# Antibody Fv mutants against ThiS

The target was the bacterial thiamine biosynthesis protein ThiS: MSVVLILRKQEFKIEGTITVKEALKRLNLSPESHLVVRNGELLNENDVLRDGDVVKIVPSISGGGR

The starting Fv, numbered sequentially along each chain: VH: EVQLVQSGAEVKKPGSSVKVSCKASGGNFRLALISWVRQAPGQGLEWMGVIMVVLDTANYAQKFQGRVTITADESTSTAYMELSSLRSEDTAVYYCARGDLAADSDDVLAYWGQGTLVTVSS VL: NFMLTQPHSVSESPGKTVTISCTRSSGSIDLAEVQWYQQRPGSAPTTVIYDDTKRPSGVPDRFSGSIDSSSNSASLTISGLKTEDEADYYCQSDAASEPITVFGGGTKLTVL

Predicted complex (target, then binder):
């Protein structure tokens, strides 16, 4: 069982247990320019993804947050 | 139910600025993606930019970079679009449109305001 | 970035089927989402197809969306045409890794 991350039509699979920040880094996606949504909830970088989770990655403006 | 209500029509002179408001009700405004889309008379839809309310950051179409500012006020659930250095070519209906970070497709402009006619004439 | 190209106009008789194309100039359409909007005169646009093929609640099943990977294009198909379908139709898609969106030029559908 894996974590499924969806960026538009691209699907990525990685093993949980893993933080949002580390998951994005493994996919070569910047945590500063991508948001992660699980079950309609916006996650922060320290939230943990576990096997069986399906999450959506939403691009944001690079450096736009803080 | 999500609704977007825009400010009223405006008549402006060339060289001035216009600021259109878009008041949202329903849903979670913090998760909203508010886009601004304009339509000149007899022309198609033209995307101007978007604000991600939660990040308080806007991204603009290249054509409008430097002339448009999109902002949001969470306390009033209202987004704003300001277009400066107006020209006659900016005469159009300006729409706000709403997507949602929590939706399965965040790129969808699921809800639209009624439109605001801005007329730029000398 | 990219452009979405639609025919300027299409026409067809009531009861028939029409297809409106939307061709993406660069980047793979397979990596992005395509939406379709209907706009009747004097009204704001409304969604008829999202995420390539999905219909919002209340949109009849005679509206369908499809993707053709080989031509890098999307299509909106309307079967059983009704006079009320006469409107402008816009496709819309994203730059797959950026919060940038683009509309097609629009297609005027005439039901004769």
């Amino acid at each position: 069982m894996s974590v499924v991350l969806i960026l538009r039509k691209q699907e990525f699979k990685i093993e949980g247990t893993i933080t949002v920040k580390e998951a994005l880094k493994r996919l070569n996606l910047s945590p500063e320019s991508h948001l992660v949504v699980r079950n309609g909830e916006l996650l922060n970088e320290n939230d943990v993804l576990r096997d069986g989770d399906v999450v959506k990655i939403v691009p944001s403006i690079s450096g736009g947050g803080r | 139910e999500v609704q977007l209500v825009q400010s009223g029509a405006e008549v402006k002179k060339p060289g001035s600025s216009v600021k259109v408001s878009c008041k949202a009700s329903g849903g979670n405004f913090r998760l909203a993606l508010i886009s601004w889309v304009r339509q000149a008379p007899g022309q198609g839809l033209e995307w101007m930019g978007v604000i991600m309310v939660v990040l308080d950051t806007a991204n603009y179409a290249q054509k409008f970079q430097g002339r448009v500012t999109i902002t949001a006020d969470e306390s009033t659930s209202t987004a704003y679009m300001e277009l400066s250095s107006l020209r006659s070519e900016d005469t159009a209906v300006y729409y706000c449109a709403r997507g949602d970070l929590a939706a399965d497709s965040d790129d969808v402009l699921a809800y639209w305001g009624q439109g605001t006619l801005v007329t730029v004439s000398s | 970035n990219f452009m979405l190209t639609q025919p300027h106009s299409v026409s067809e008789s009531p009861g028939k089927t029409v297809t409106i194309s939307c061709t993406r100039s660069s980047g793979s359409i397979d990596l992005a989402e395509v939406q379709w909007y209907q706009q009747r005169p004097g009204s704001a646009p409304t969604t008829v197809i999202y995420d390539d093929t999905k219909r919002p609640s209340g949109v009849p099943d005679r509206f369908s969306g499809s993707i053709d990977s080989s031509s890098n294009s999307a299509s909106l198909t309307i079967s059983g045409l009704k006079t009320e379908d006469e409107a402008d139709y816009y496709c819309q898609s994203d730059a797959a890794s950026e919060p940038i969106t683009v509309f097609g030029g629009g297609t005027k559908l005439t039901v004769l």

All structures and effects described here were computed by modelling the complex, and none was measured.

## VH D to V at position 106

Changing D to V at VH position 106, in CDR-H3, was expected to enhance affinity greatly. The aspartate had formed salt bridges with ThiS R8 and K56 while lying against V58. Valine kept only the V58 contact, and VH L101 lost its backbone hydrogen bond to ThiS K56. However, ThiS R8 found new partners in VH D107 and the backbone of VL A95.

A nonpolar side chain probably suited the target's valine better, while the neighbouring aspartate took over the charge pairing. This mutant became the template.

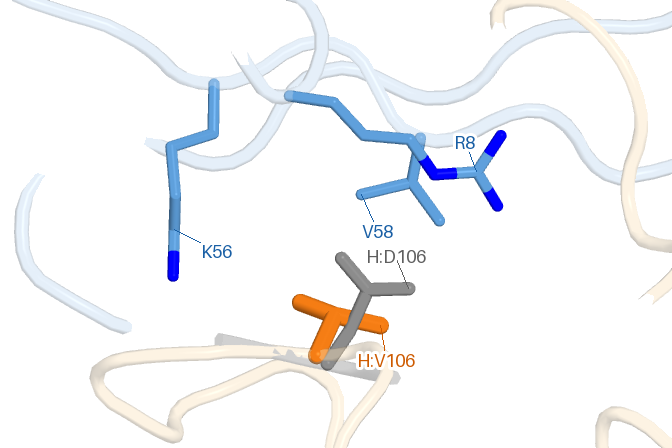
VH D to V at position 106, with the old side chain in gray, the new one in orange and ThiS R8, K56 and V58 in blue. Each close-up shows one of several predicted models, with close polar atoms joined by dashes; the discussion ignores those that don't recur across predictions.

## VH L to M at position 31

The mutant with L to M at VH position 31 was predicted to bind more tightly. In CDR-H1, leucine had only grazed ThiS G40, whereas methionine also brushed L42. Its longer, flexible chain may have reached this nonpolar patch more easily, although such light contacts offered only a partial explanation. The mutation was carried forward.

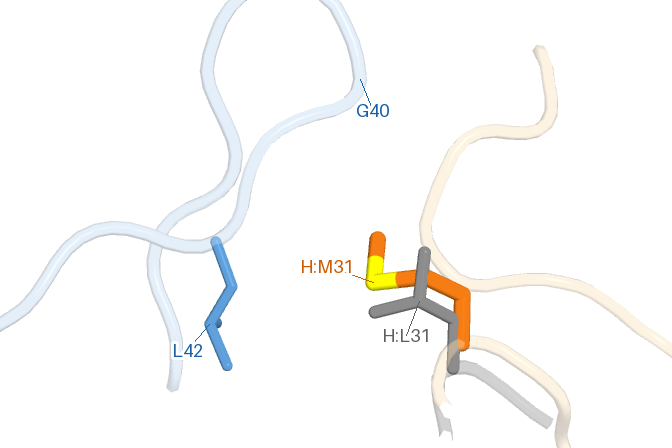
VH L to M at position 31, beside ThiS G40 and L42.

## VH M to I at position 52 and L to V at position 55

Together, M to I at VH position 52 and L to V at VH position 55 were expected to enhance affinity. Both original CDR-H2 residues had rested on ThiS L35, and the methionine also on S60. Afterwards, isoleucine met S60 and valine met L35, while VL S97 gained a hydrogen bond to ThiS Q10. Compact, β-branched side chains may have fitted this surface better, but neither mutation was tested alone. Both entered the template.

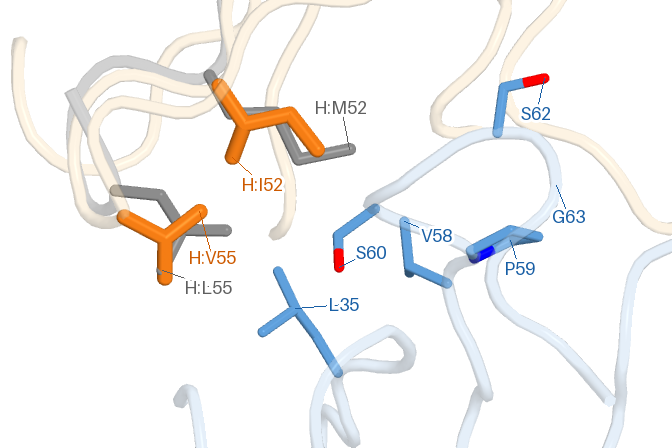
VH M to I at position 52 and L to V at position 55, with ThiS L35, V58, P59, S60, S62 and G63.

## VL L to W at position 31

Predicted affinity hardly moved with L to W at VL position 31, and the template was retained. This CDR-L1 leucine had skimmed ThiS R8, K9 and Q10. Tryptophan made a backbone-to-backbone hydrogen bond with K9, but the salt bridges of VL D51 and D94 disappeared, so gains and losses may have cancelled.

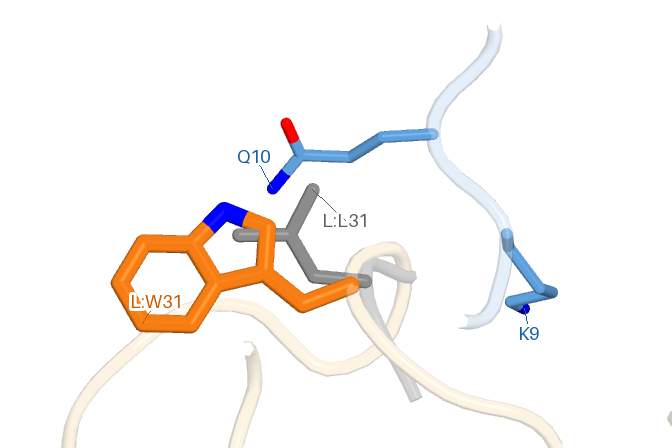
VL L to W at position 31, near ThiS K9 and Q10.

## VL D to R at position 94

With D to R at VL position 94, the Fv was predicted to bind more weakly. The CDR-L3 aspartate had formed a salt bridge with ThiS R8, and arginine put a second positive charge there. Hydrogen bonds from VL A96 and S97 were also lost. Repulsion was a likely cause, and the mutation was dropped.

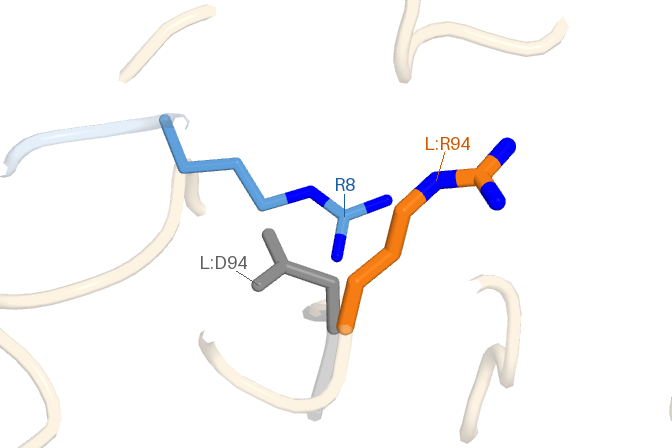
VL D to R at position 94, beside ThiS R8.

## VL D to T at position 94

The mutation D to T at VL position 94 was expected to leave affinity about the same, and was not adopted. Threonine stayed against ThiS R8, replacing the salt bridge with a hydrogen bond. A neutral polar partner apparently sufficed, suggesting that arginine's charge or bulk had mattered more than the loss of aspartate.

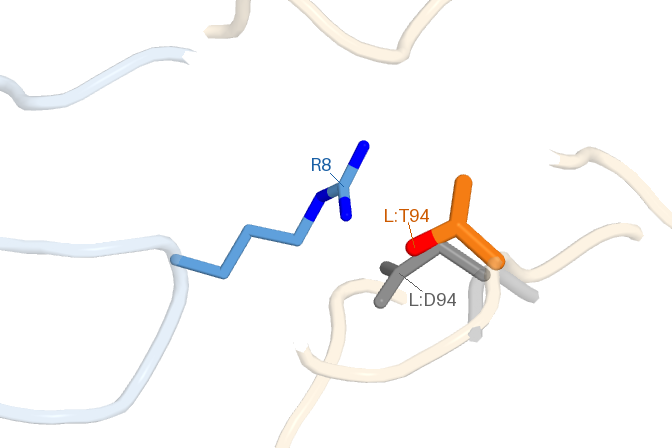
VL D to T at position 94, beside ThiS R8.

## VH V to F at position 55 and VL P to Y at position 99

Combining V to F at VH position 55 with P to Y at VL position 99 was expected to reduce affinity sharply. Phenylalanine kept ThiS L35 and added S60. The CDR-L3 proline had lain along ThiS P59 to S62, whereas tyrosine met only P59 and I61, hydrogen bonding to the P59 backbone.

The Fv shifted on the target, VH I52 left ThiS S60, and VH N59 lost its hydrogen bonds to the target backbone. One or both rings were probably too bulky, and the pair was discarded.

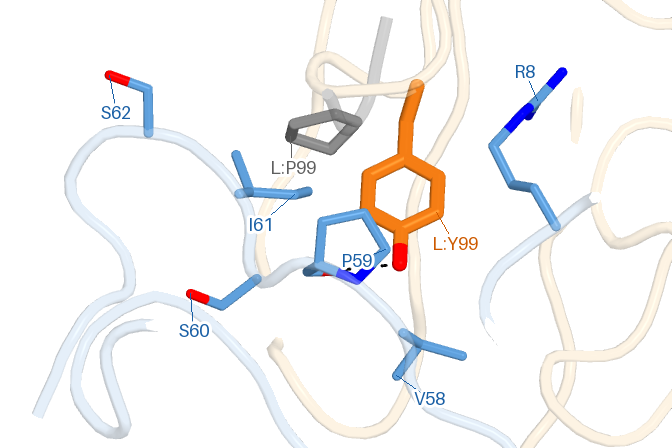
VL P to Y at position 99, with ThiS R8 and V58 to S62.

## VL A to Q at position 96

A mutant carrying A to Q at VL position 96 was predicted to bind much like the template, which stayed in place. Both residues hydrogen bonded to ThiS R8 through their backbone, an interaction that need not depend on the side chain.

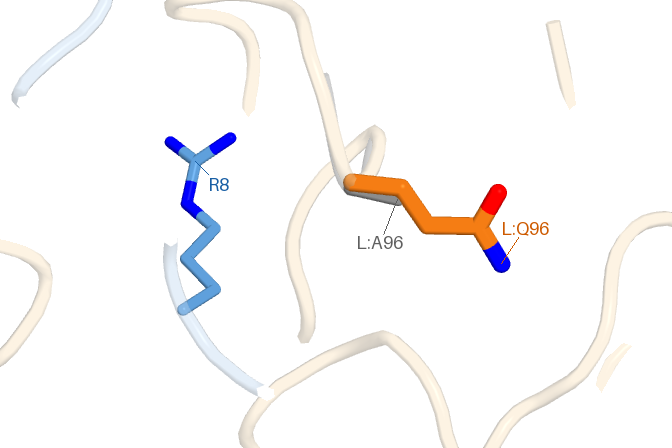
VL A to Q at position 96, next to ThiS R8.

## VH A to D at position 103 and VL D to E at position 51

Little change in affinity was expected from A to D at VH position 103 with D to E at VL position 51. The new VH aspartate kept alanine's backbone hydrogen bond to ThiS K56 without adding a salt bridge. In CDR-L2, glutamate lost the original bridge to ThiS K9, perhaps offset by new backbone hydrogen bonds from VL I29 and A32 to that lysine. Neither mutation was kept.

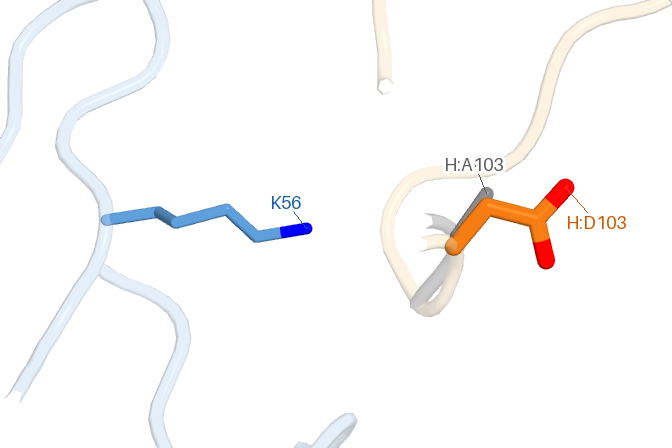
VH A to D at position 103, next to ThiS K56.

## VL D to L at position 51 and D to G at position 52

Pairing D to L at VL position 51 with D to G at VL position 52 left predicted affinity essentially unchanged, so the template stood. Both salt bridges to ThiS K9 vanished, while VL E33 settled against that lysine and VH L101 regained its backbone bond to ThiS K56. The bridges may have contributed little, as often happens when water competes for charged groups.

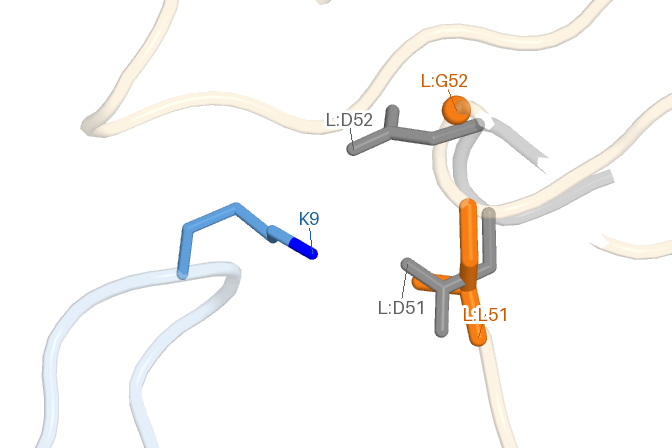
VL D to L at position 51 and D to G at position 52, with ThiS K9.

## VH T to A at position 57

The change of T to A at VH position 57 was predicted to be neutral for binding and was set aside. Threonine in CDR-H2 had leaned on ThiS I61, while alanine only grazed S60 and I61. That packing therefore seemed dispensable.

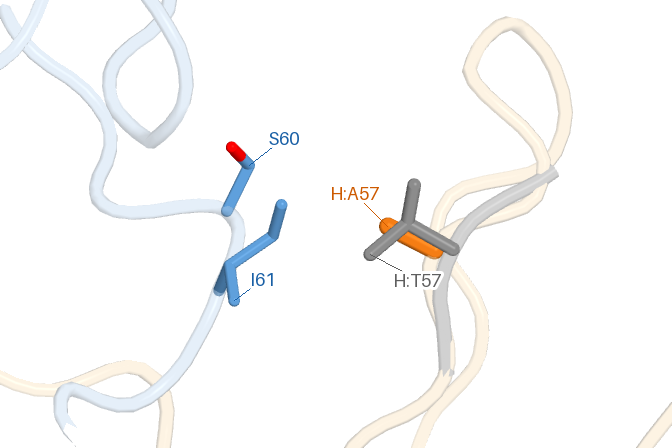
VH T to A at position 57, near ThiS S60 and I61.

## VL A to I at position 96 and I to L at position 100

With A to I at VL position 96 and I to L at VL position 100, expected affinity stayed near that of the template. The backbone bond from VL position 96 to ThiS R8 survived again. At VL position 100, packing against ThiS S62 gave way to glancing contacts with R8 and S62. Neither side chain appeared decisive, and neither mutation was retained.

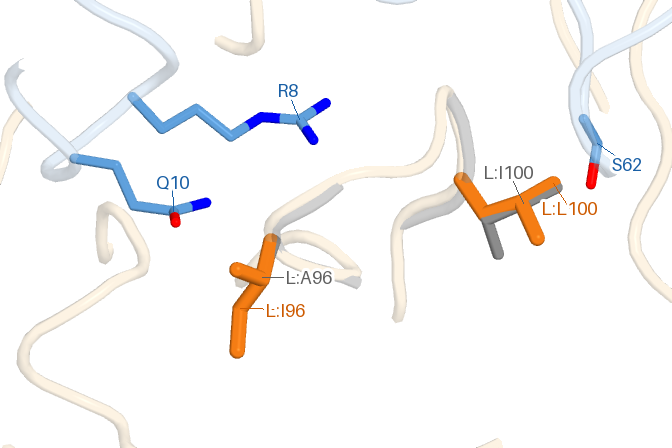
VL A to I at position 96 and I to L at position 100, with ThiS R8, Q10 and S62.

## VL I to E at position 100

Mutating I to E at VL position 100 was expected neither to enhance nor to reduce affinity appreciably. Glutamate replaced packing against ThiS S62 with a hydrogen bond, but VL E98 lost its own bond to that serine. The apparent exchange of partners left the template as it was.

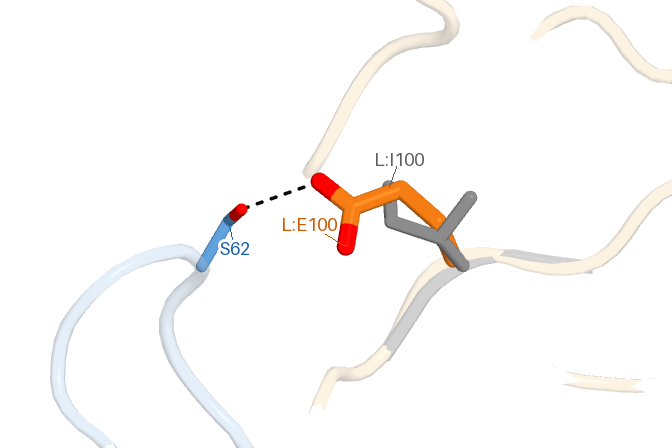
VL I to E at position 100, beside ThiS S62.

## VH N to G at position 59 and L to I at position 101

The mutant combining N to G at VH position 59 and L to I at VH position 101 was predicted to bind far more weakly, and was rejected. Asparagine had hydrogen bonded to the backbone of ThiS S60 and S62 and rested against I61, whereas glycine scarcely reached I61. In CDR-H3, leucine had covered ThiS L35 and V58, but isoleucine met L42 instead. Either the lost polar anchor or the displaced hydrophobic packing could have been responsible, or both.

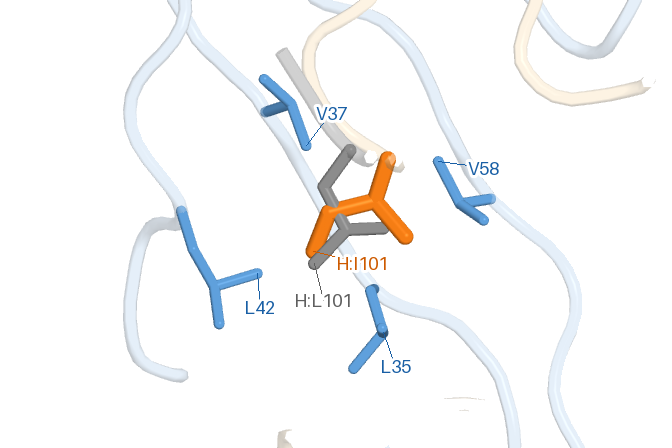
VH L to I at position 101, among ThiS L35, V37, L42 and V58.

## VH T to S at position 57 and VL D to E at position 52

Introducing T to S at VH position 57 and D to E at VL position 52 made no clear difference to predicted affinity. Serine traded packing against ThiS I61 for a hydrogen bond to the S60 backbone, and glutamate preserved the salt bridge to ThiS K9. These conservative mutations were not carried forward.

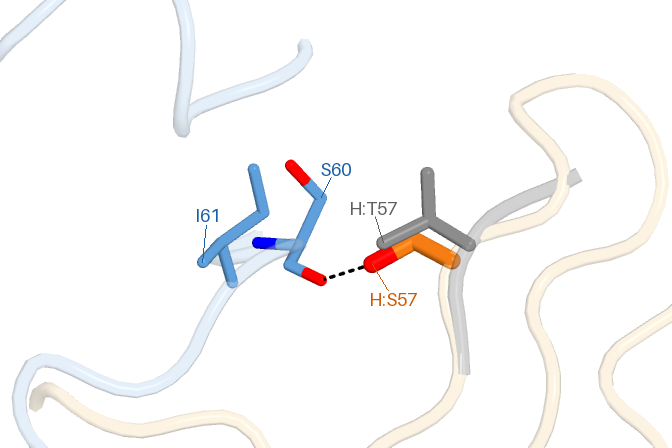
VH T to S at position 57, near ThiS S60 and I61.

## VL S to N at position 97

After S to N at VL position 97, the Fv was predicted to bind about as tightly as before. Asparagine maintained serine's hydrogen bond to ThiS Q10. Around ThiS R8, the VL D94 salt bridge was lost and a VL A95 backbone bond appeared, possibly in compensation. The template was unchanged.

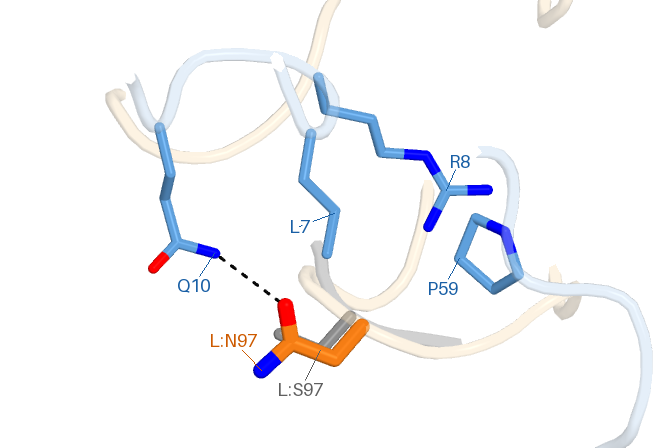
VL S to N at position 97, with ThiS L7, R8, Q10 and P59.

## VL D to W at position 51

No real shift in affinity was expected for D to W at VL position 51, which was not taken up. Tryptophan gave up the salt bridge to ThiS K9 and lay against R8 and K9. Aromatic rings can pack well along such long basic side chains, which may have balanced the loss, along with new backbone bonds from VH L101 and VL A32.

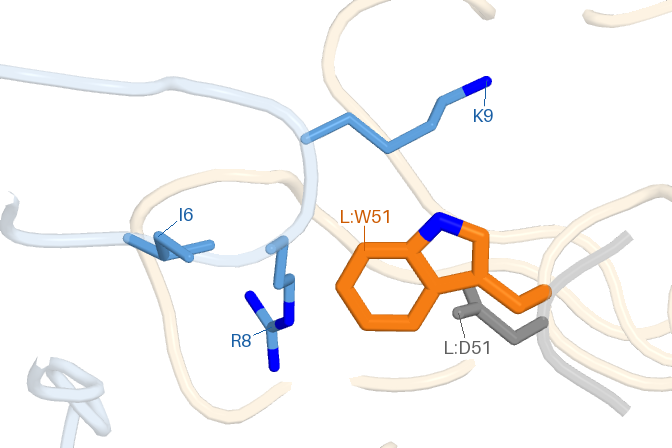
VL D to W at position 51, with ThiS I6, R8 and K9.

## VH D to N at position 56 and VL D to T at position 94

The pair D to N at VH position 56 and D to T at VL position 94 roughly matched the template in predicted affinity and did not replace it. VH position 56 made no lasting target contact with either side chain. The VL threonine again substituted a hydrogen bond for the salt bridge to ThiS R8.

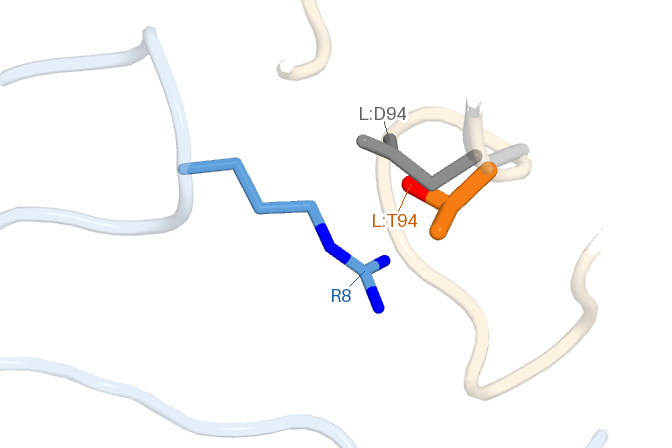
VL D to T at position 94, facing ThiS R8.

## The final design and the preferences of ThiS

The best design carried four VH mutations: L to M at position 31, M to I at position 52, L to V at position 55 and D to V at position 106. It was predicted to bind far more tightly than the starting Fv.

Its sequence: VH: EVQLVQSGAEVKKPGSSVKVSCKASGGNFRMALISWVRQAPGQGLEWMGVIIVVVDTANYAQKFQGRVTITADESTSTAYMELSSLRSEDTAVYYCARGDLAADSVDVLAYWGQGTLVTVSS VL: NFMLTQPHSVSESPGKTVTISCTRSSGSIDLAEVQWYQQRPGSAPTTVIYDDTKRPSGVPDRFSGSIDSSSNSASLTISGLKTEDEADYYCQSDAASEPITVFGGGTKLTVL

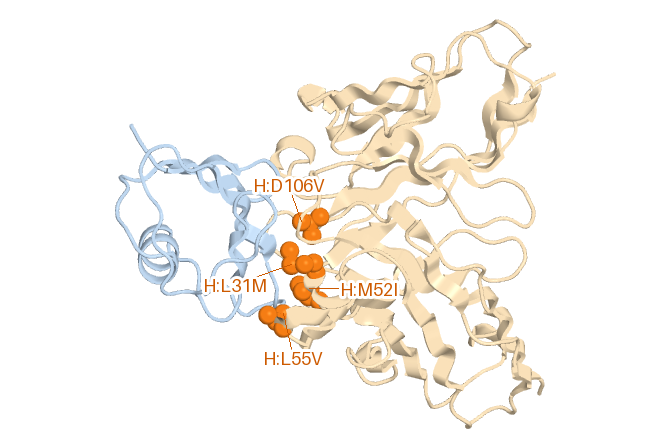
The final complex, with ThiS in pale blue, the Fv in pale orange and side chains that differ from the start as orange spheres.

The predictions favored aliphatic side chains against the ThiS strand residues L35 and V58, supplied by VH V55, L101 and V106, with valine in place of aspartate at VH position 106 giving the largest gain. Nearby, they favored VH M31 against ThiS L42 and VH I52 against S60. The target segment from P59 to S62 was held by the amide of VH N59 and the compact ring of VL P99. The evidence for VH positions 52, 55, 59 and 101 and VL position 99 came only from paired mutations.

Beside ThiS R8, which also paired with VH D107, an acidic or small polar residue served at VL position 94. VH position 57 and VL positions 31, 51, 52, 96, 97 and 100 tolerated the substitutions tried, without predicted gain. The predictions argued against arginine at VL position 94, against aromatic residues at VH position 55 and VL position 99 together, and against giving up VH N59 and L101 together.